The starting design is a helical minibinder of 86 residues, directed at a GyrI-like small molecule binding domain-containing protein from Streptomyces. How it sits on this target is uncertain, since modelling cannot place it reliably.

Target sequence: MVRAQPLLVLSLRNPGGADTWRDTWRSLTALVFSCGLATRETRALEVHYDAGTTRRFDACLSIPSSRLAAEVTADDLAQVPGARMETVMGHGPFLHHRPTAGQDGRPAPAAPLPPAAAPHPTSLVPAWPRYHVYACSPALAGETPVITDTYITLTASAPARP

Starting binder sequence: MKLREIGPDSTVEEVKEALEELPEVPEEAKEEYVENYARRQERQRRMREELGEELYNKKGRELYEYIIENEKRLLLYLVRRYEARR

A model of the two together, with the target as the first chain:
Amino acid sequence: MVRAQPLLVLSLRNPGGADTWRDTWRSLTALVFSCGLATRETRALEVHYDAGTTRRFDACLSIPSSRLAAEVTADDLAQVPGARMETVMGHGPFLHHRPTAGQDGRPAPAAPLPPAAAPHPTSLVPAWPRYHVYACSPALAGETPVITDTYITLTASAPARP
Amino acid sequence: MKLREIGPDSTVEEVKEALEELPEVPEEAKEEYVENYARRQERQRRMREELGEELYNKKGRELYEYIIENEKRLLLYLVRRYEARR
Repeated sequence: MVRAQPLLVLSLRNPGGADTWRDTWRSLTALVFSCGLATRETRALEVHYDAGTTRRFDACLSIPSSRLAAEVTADDLAQVPGARMETVMGHGPFLHHRPTAGQDGRPAPAAPLPPAAAPHPTSLVPAWPRYHVYACSPALAGETPVITDTYITLTASAPARP
Repeated sequence: MKLREIGPDSTVEEVKEALEELPEVPEEAKEEYVENYARRQERQRRMREELGEELYNKKGRELYEYIIENEKRLLLYLVRRYEARR
């Protein structure tokens, strides 16, 4: 169980459907390249808001420098309609999981997690949003994007009846 | 007079020349566009150095058409914003 630092990102909503994610990632990645915002530290991640459609999510590319972020204008963002600058992951607690590489490469559901250093953890249950962190932008992955980390929001459950 | 496609390969001077073809756009807006373009170009130059030529060329070519279309979209948006005020 962990907390995460807030992450400043450019984000773009994937409208849904299995075939739209590639265009969404390409458009967002092209925006970041067009604006000169990519570094080797740039993180790629998806924010998922519910289980109903795993295909509807926000694609996010981090901006690791607040100075660079301050140079982004509304006209820069207008290059890709719907692109936004926002902060994600600045909450918690989370279940943090790193999928085991080499088994199947797919993200696992939340693995059993020992209690993080929470002083008095109550019943915490998986909730939303959930984050999938990629090795690099899926637009730049050759075949199958590789998820390196998942973060699952934890929230307090209703108290049990006496 | 010079109708050039603006893209990531365009120099600041080429962008200025293209904007001279748009008399309906106020000079302040042209200057703002040029300033923003120059900042984007400098950031792209730093990005290219940081990523390295091999990584940039290998991946940048796939995105090249998207980048060109993004800059065209901005230019058309600028034109439309000011045509409606004539």

Every structure and every change in binding described here comes from computation, and none has been measured.

The first design makes the replacement M47Q in the binder's second helix, where the methionine has no contacts that can be trusted. Predicted binding is greatly improved, and this becomes the best design so far. The binder now has a defined position, with Gln47 lying against target Phe33, Gly36 and Ala38 and hydrogen bonding to the backbone of Phe33, Leu37 and Ala38. A target helix ends here, and helix ends often leave backbone groups without partners. An amide can both donate and accept hydrogen bonds, so glutamine probably anchors the binder in a way methionine cannot.

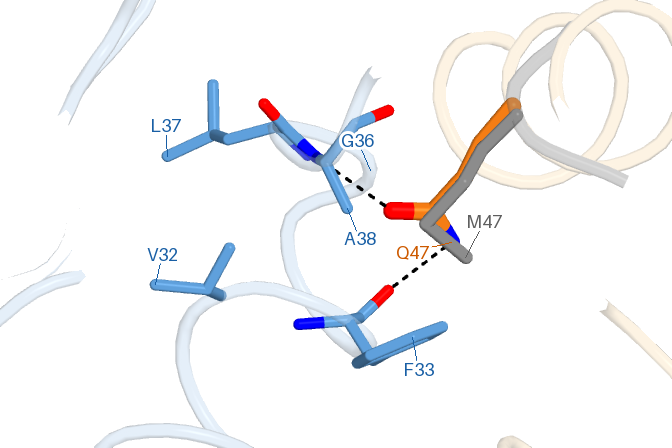
M47Q beside target Val32, Phe33, Gly36, Leu37 and Ala38, with the old side chain gray, the new one orange and target residues blue. Throughout, dashed lines are the polar contacts of just the one model drawn; the text goes by what most predictions agree on, which may be fewer bonds.

Q47V exchanges that backbone-bonding glutamine for a short, branched, nonpolar residue. This is expected to hurt, so Gln47 stays. Valine still touches target Phe33 and Gly36, and binder Arg39 gains a salt bridge to target Asp76, but the hydrogen bonds from position 47 are gone. Nonpolar contact alone seems a poor substitute.

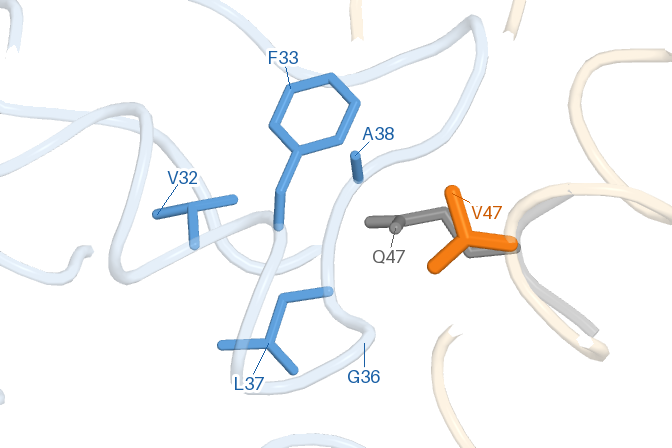
Q47V with target Val32, Phe33, Gly36, Leu37 and Ala38.

The next design combines R40A and R73P. Binder Arg40 touches target Cys35 and forms a salt bridge with Asp76, while binder Arg73, in the third helix, hydrogen bonds to the backbone of target Gln79. Predicted binding is sharply reduced, and neither replacement is kept. The binder can no longer be placed reliably. Alanine removes a charge pair and proline tends to disrupt helices, so either could be responsible.

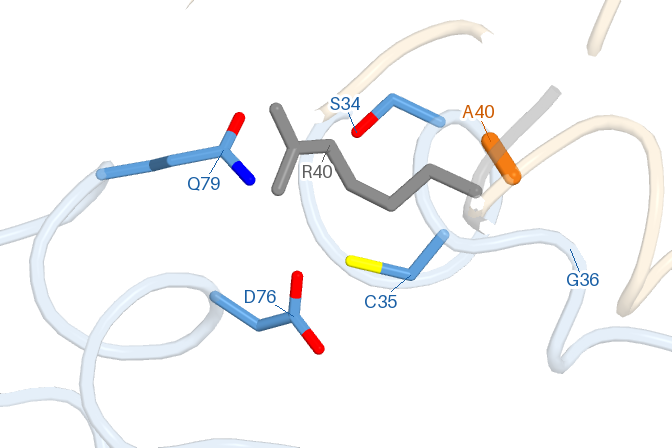
R40A with target Ser34, Cys35, Gly36, Asp76 and Gln79.

E50Q and E71K alter two binder glutamates. Glu50 rests against target Thr39 and hydrogen bonds through its own backbone to target Arg40, and binder Glu71 only grazes target Gln79. Predicted binding is essentially unchanged, and the pair is left behind. Gln50 keeps the backbone bond, which needs no particular side chain, and Lys71 remains at the fringe. Neither charge appears important.

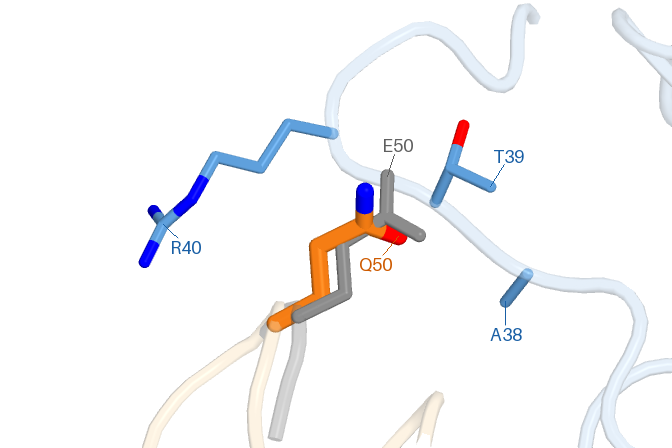
E50Q with target Ala38, Thr39 and Arg40.

R43Y replaces a binder arginine that forms salt bridges with target Glu71 and Asp76, touches Gly36 and hydrogen bonds to the backbone of Cys35. The replacement is expected to hurt badly, and Arg43 is retained. No dependable arrangement of the complex remains, probably because a neutral, rigid ring cannot pair with this acidic patch as a flexible, positive side chain does.

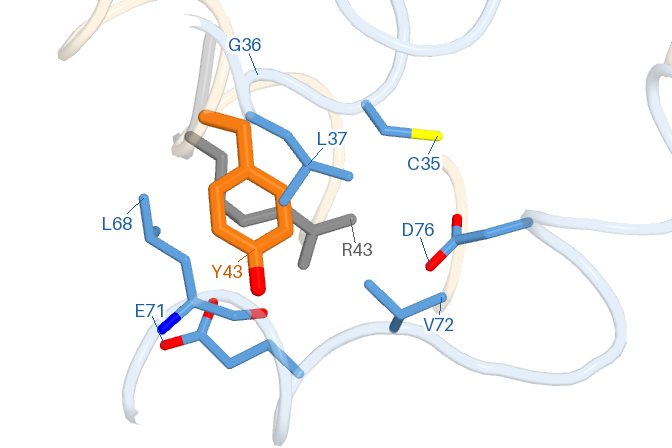
R43Y laid onto the earlier design's pose, with target residues including Cys35, Gly36, Glu71 and Asp76.

R40L changes only binder Arg40, the neighbor of target Cys35 and charge partner of Asp76. Predicted binding is greatly reduced, so the arginine stays. The binder again lacks a settled position, and this time no proline shares the blame. Leucine suits helices well, which points to the loss of arginine's charge and reach as the likely cause.

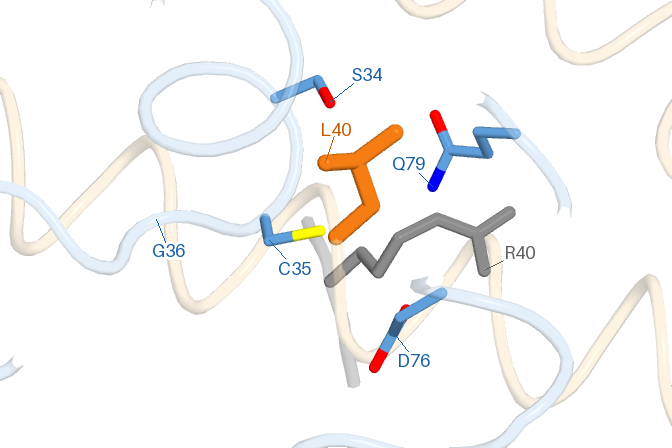
R40L laid onto the earlier design's pose, with target Ser34, Cys35, Gly36, Asp76 and Gln79.

Q44R and K59L come together. Binder Gln44 lies against target Ser34 and hydrogen bonds to its backbone, while binder Lys59, in the third helix, touches target Leu140. Predicted binding is greatly improved, and both replacements join Gln47 in the best design so far. Arg44 stays against Ser34, and Leu59 reaches target Phe33 as well as Leu140. Nearby contacts shift, with binder Leu63 meeting target Arg26 and binder Tyr66 meeting target Asp23. Leucine plausibly suits its hydrophobic neighbors better than lysine, but the contribution of each replacement cannot be separated.

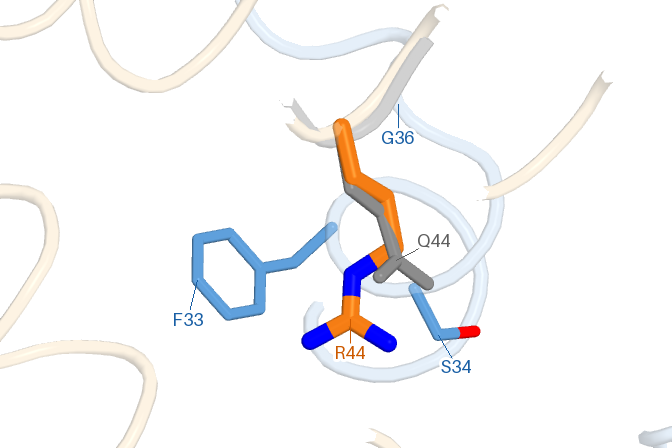
Q44R with target Phe33, Ser34 and Gly36.

L63A shortens a binder leucine that lies across Arg26, Thr29 and Ala30 on a target helix. Predicted binding is reduced, and Leu63 remains. Alanine makes no lasting contact, and binder Tyr66 loses its hydrogen bond to target Asp23. Position 63 seems to need enough length to reach the target and hold its neighbors in place.

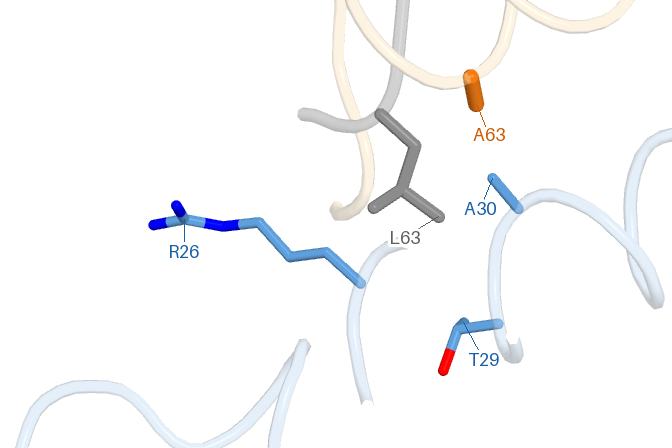
L63A with target Arg26, Thr29 and Ala30.

L63E puts a negative charge where the same leucine meets target Arg26, Thr29 and Ala30. It is expected to hurt severely and is not kept. Glu63 touches target Phe33 instead, forming no salt bridge with Arg26, and binder Tyr66 loses target Asp23 and Ser27. A likely reason is the cost of partly burying a carboxylate without a partner.

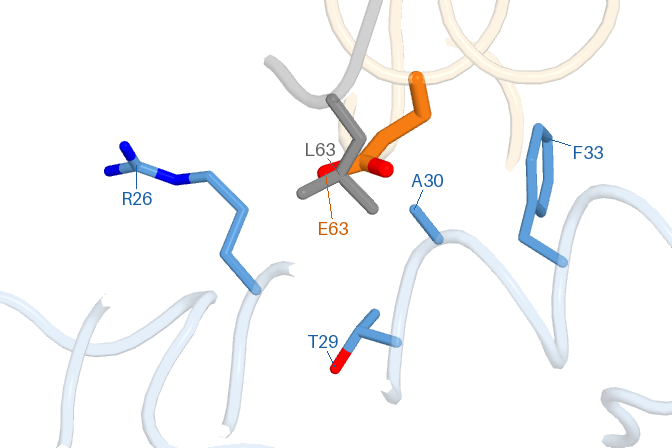
L63E with target Arg26, Thr29, Ala30 and Phe33.

Another design pairs N36D with L63Q. Binder Asn36 just brushes target Thr73 and Asp75, while Leu63 covers its patch on the target helix. Predicted binding is about the same, so the best design so far stands. Asp36 sits against the like-charged Asp75, and Gln63 keeps contact with target Thr29 and Ala30. Glutamine is nearly the shape of glutamate, which suggests that charge was the trouble in L63E, although the two replacements here could be offsetting each other.

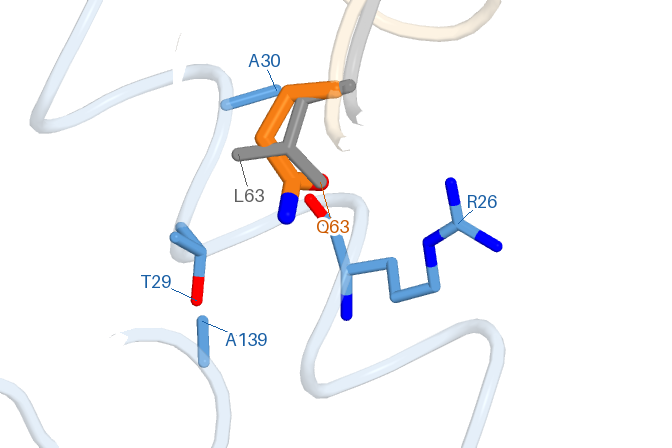
L63Q with target Arg26, Thr29, Ala30 and Ala139.

R46E reverses the charge of binder Arg46, which lies close to another positive residue, target Arg67. Predicted binding is effectively unchanged, and the replacement is not carried forward. Glu46 does form a salt bridge with Arg67, while contacts elsewhere with target Cys35 and Phe33 slip. Those losses may cancel the gain, or the bridge may be worth little, as is common for charge pairs exposed to water.

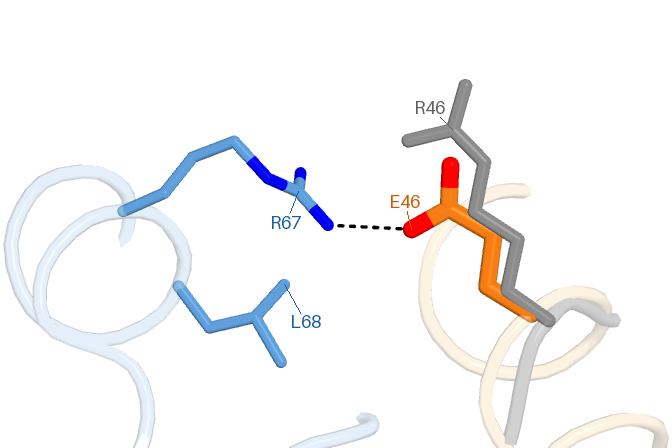
R46E with target Arg67 and Leu68.

L51F enlarges a binder leucine that touches target Phe33, Ala38 and Thr39 and bonds through its backbone to target Arg40. This is expected neither to help nor to hurt, and Leu51 stays. Phe51 keeps the backbone bond and lies along target Ala38, Thr39 and Arg40, while binder Leu63 picks up Phe33. The target loop apparently accommodates either hydrophobic side chain.

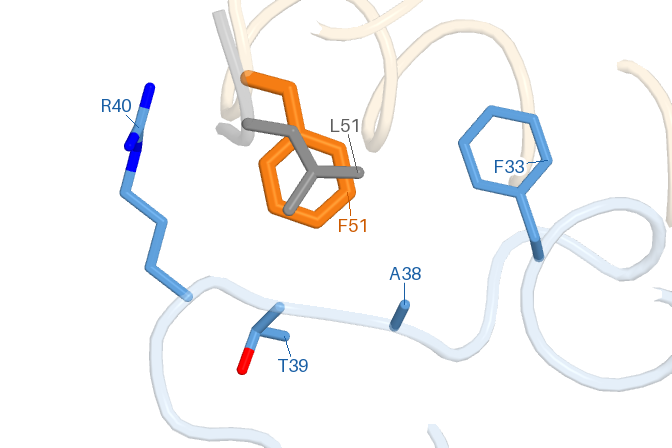
L51F with target Phe33, Ala38, Thr39 and Arg40.

L59A and L63Y shrink one binder leucine and enlarge another. Leu59 touches target Phe33 and Leu140, and Leu63 touches target Arg26, Thr29 and Ala30. Together the replacements reduce predicted binding, so both leucines are retained. Ala59 makes no persistent contact, Tyr63 meets Phe33 instead of the old patch, and binder Tyr66 loses target Asp23 and Arg26. Lost hydrophobic contact at 59, a poorly fitting ring at 63, or both could explain this.

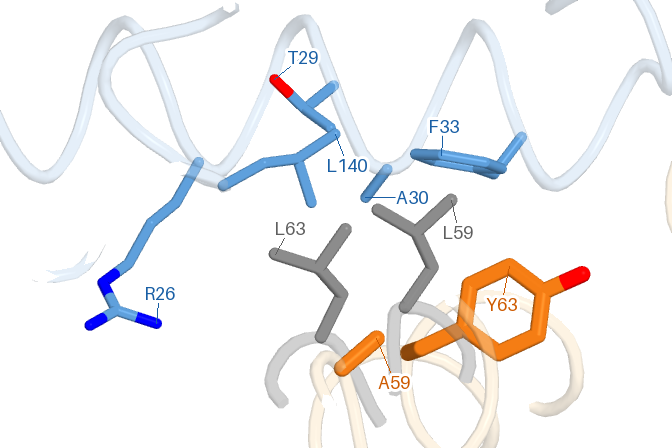
L63Y and L59A with target Arg26, Thr29, Ala30, Phe33 and Leu140.

Q47K returns to the binder glutamine that bonds to the backbone of target Phe33, Leu37 and Ala38. A large reduction in predicted binding follows, and Gln47 is kept. With lysine, the binder's placement becomes uncertain. Lysine is long enough, but its charged tip can only donate hydrogen bonds. Taken with methionine and valine, this suggests that the site prefers a neutral amide.

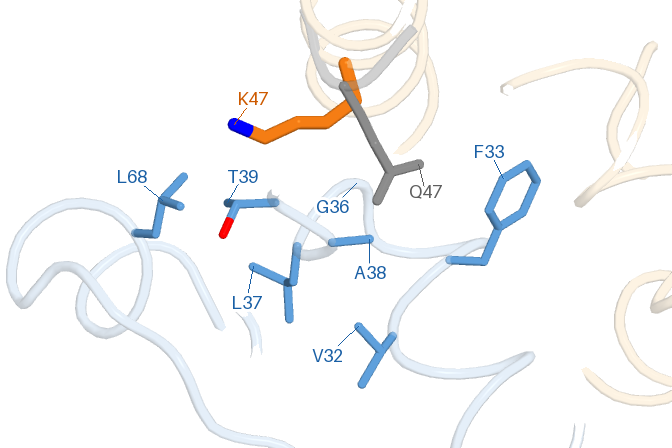
Q47K with target residues including Phe33, Gly36, Leu37 and Ala38.

S10T adds a methyl group to a binder loop residue that has no regular contact with the target. Predicted binding is improved, making this the best design so far. Thr10 makes no lasting contact either, but binder Pro8 now touches target Phe33 as binder Leu51 leaves it, and binder Asn36 gains a hydrogen bond to target Asp76. The effect may be indirect, and the contacts do not explain how it arises.

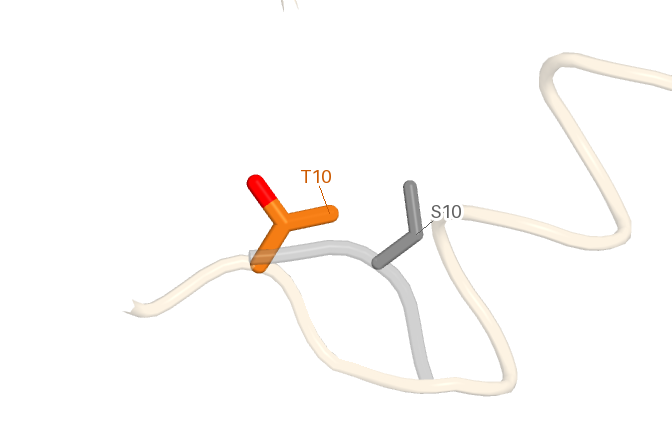
S10T, with no target residue near enough to be drawn.

The best design overall carries S10T, Q44R, M47Q and K59L. Its predicted binding is greatly improved over the start, and its interface is modelled with confidence.

Final binder sequence: MKLREIGPDTTVEEVKEALEELPEVPEEAKEEYVENYARRQERRRRQREELGEELYNKLGRELYEYIIENEKRLLLYLVRRYEARR

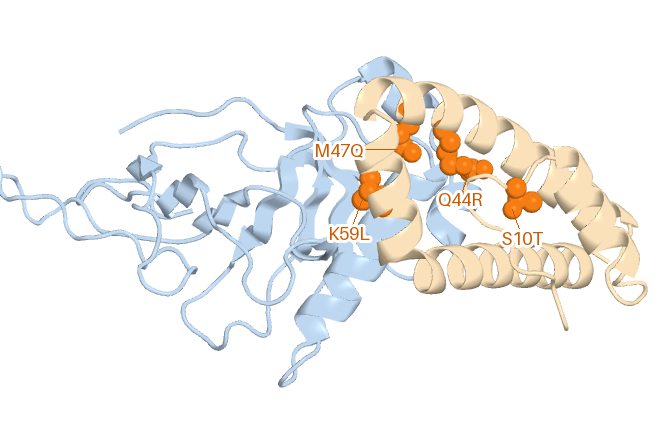
The whole final complex, with the target pale blue, the binder pale orange and side chains that differ from the start as orange spheres.

The predictions favor a binder that meets this target with two helices. On the binder's second helix, they call for glutamine at 47 to bond with the target backbone from Phe33 to Ala38, and arginines at 40 and 43 facing the acidic patch around target Glu71 and Asp76. On the third helix, they favor leucine at 59 against target Phe33 and Leu140, a gain seen only together with binder Arg44. Position 63 appears to suit a medium-sized, uncharged side chain such as leucine, which covers target Thr29 and Ala30 and leaves binder Tyr66 bonded to target Asp23. Threonine is preferred to serine at binder position 10, while positions 46, 50, 51 and 71 tolerate the replacements tried.

The choices to avoid, on these predictions, are methionine, valine or lysine at 47, uncharged replacements for the arginines at 40 and 43, and alanine or glutamate at 63. Proline at 73, alanine at 59 and tyrosine at 63 are also suspect, though each appears only alongside another replacement.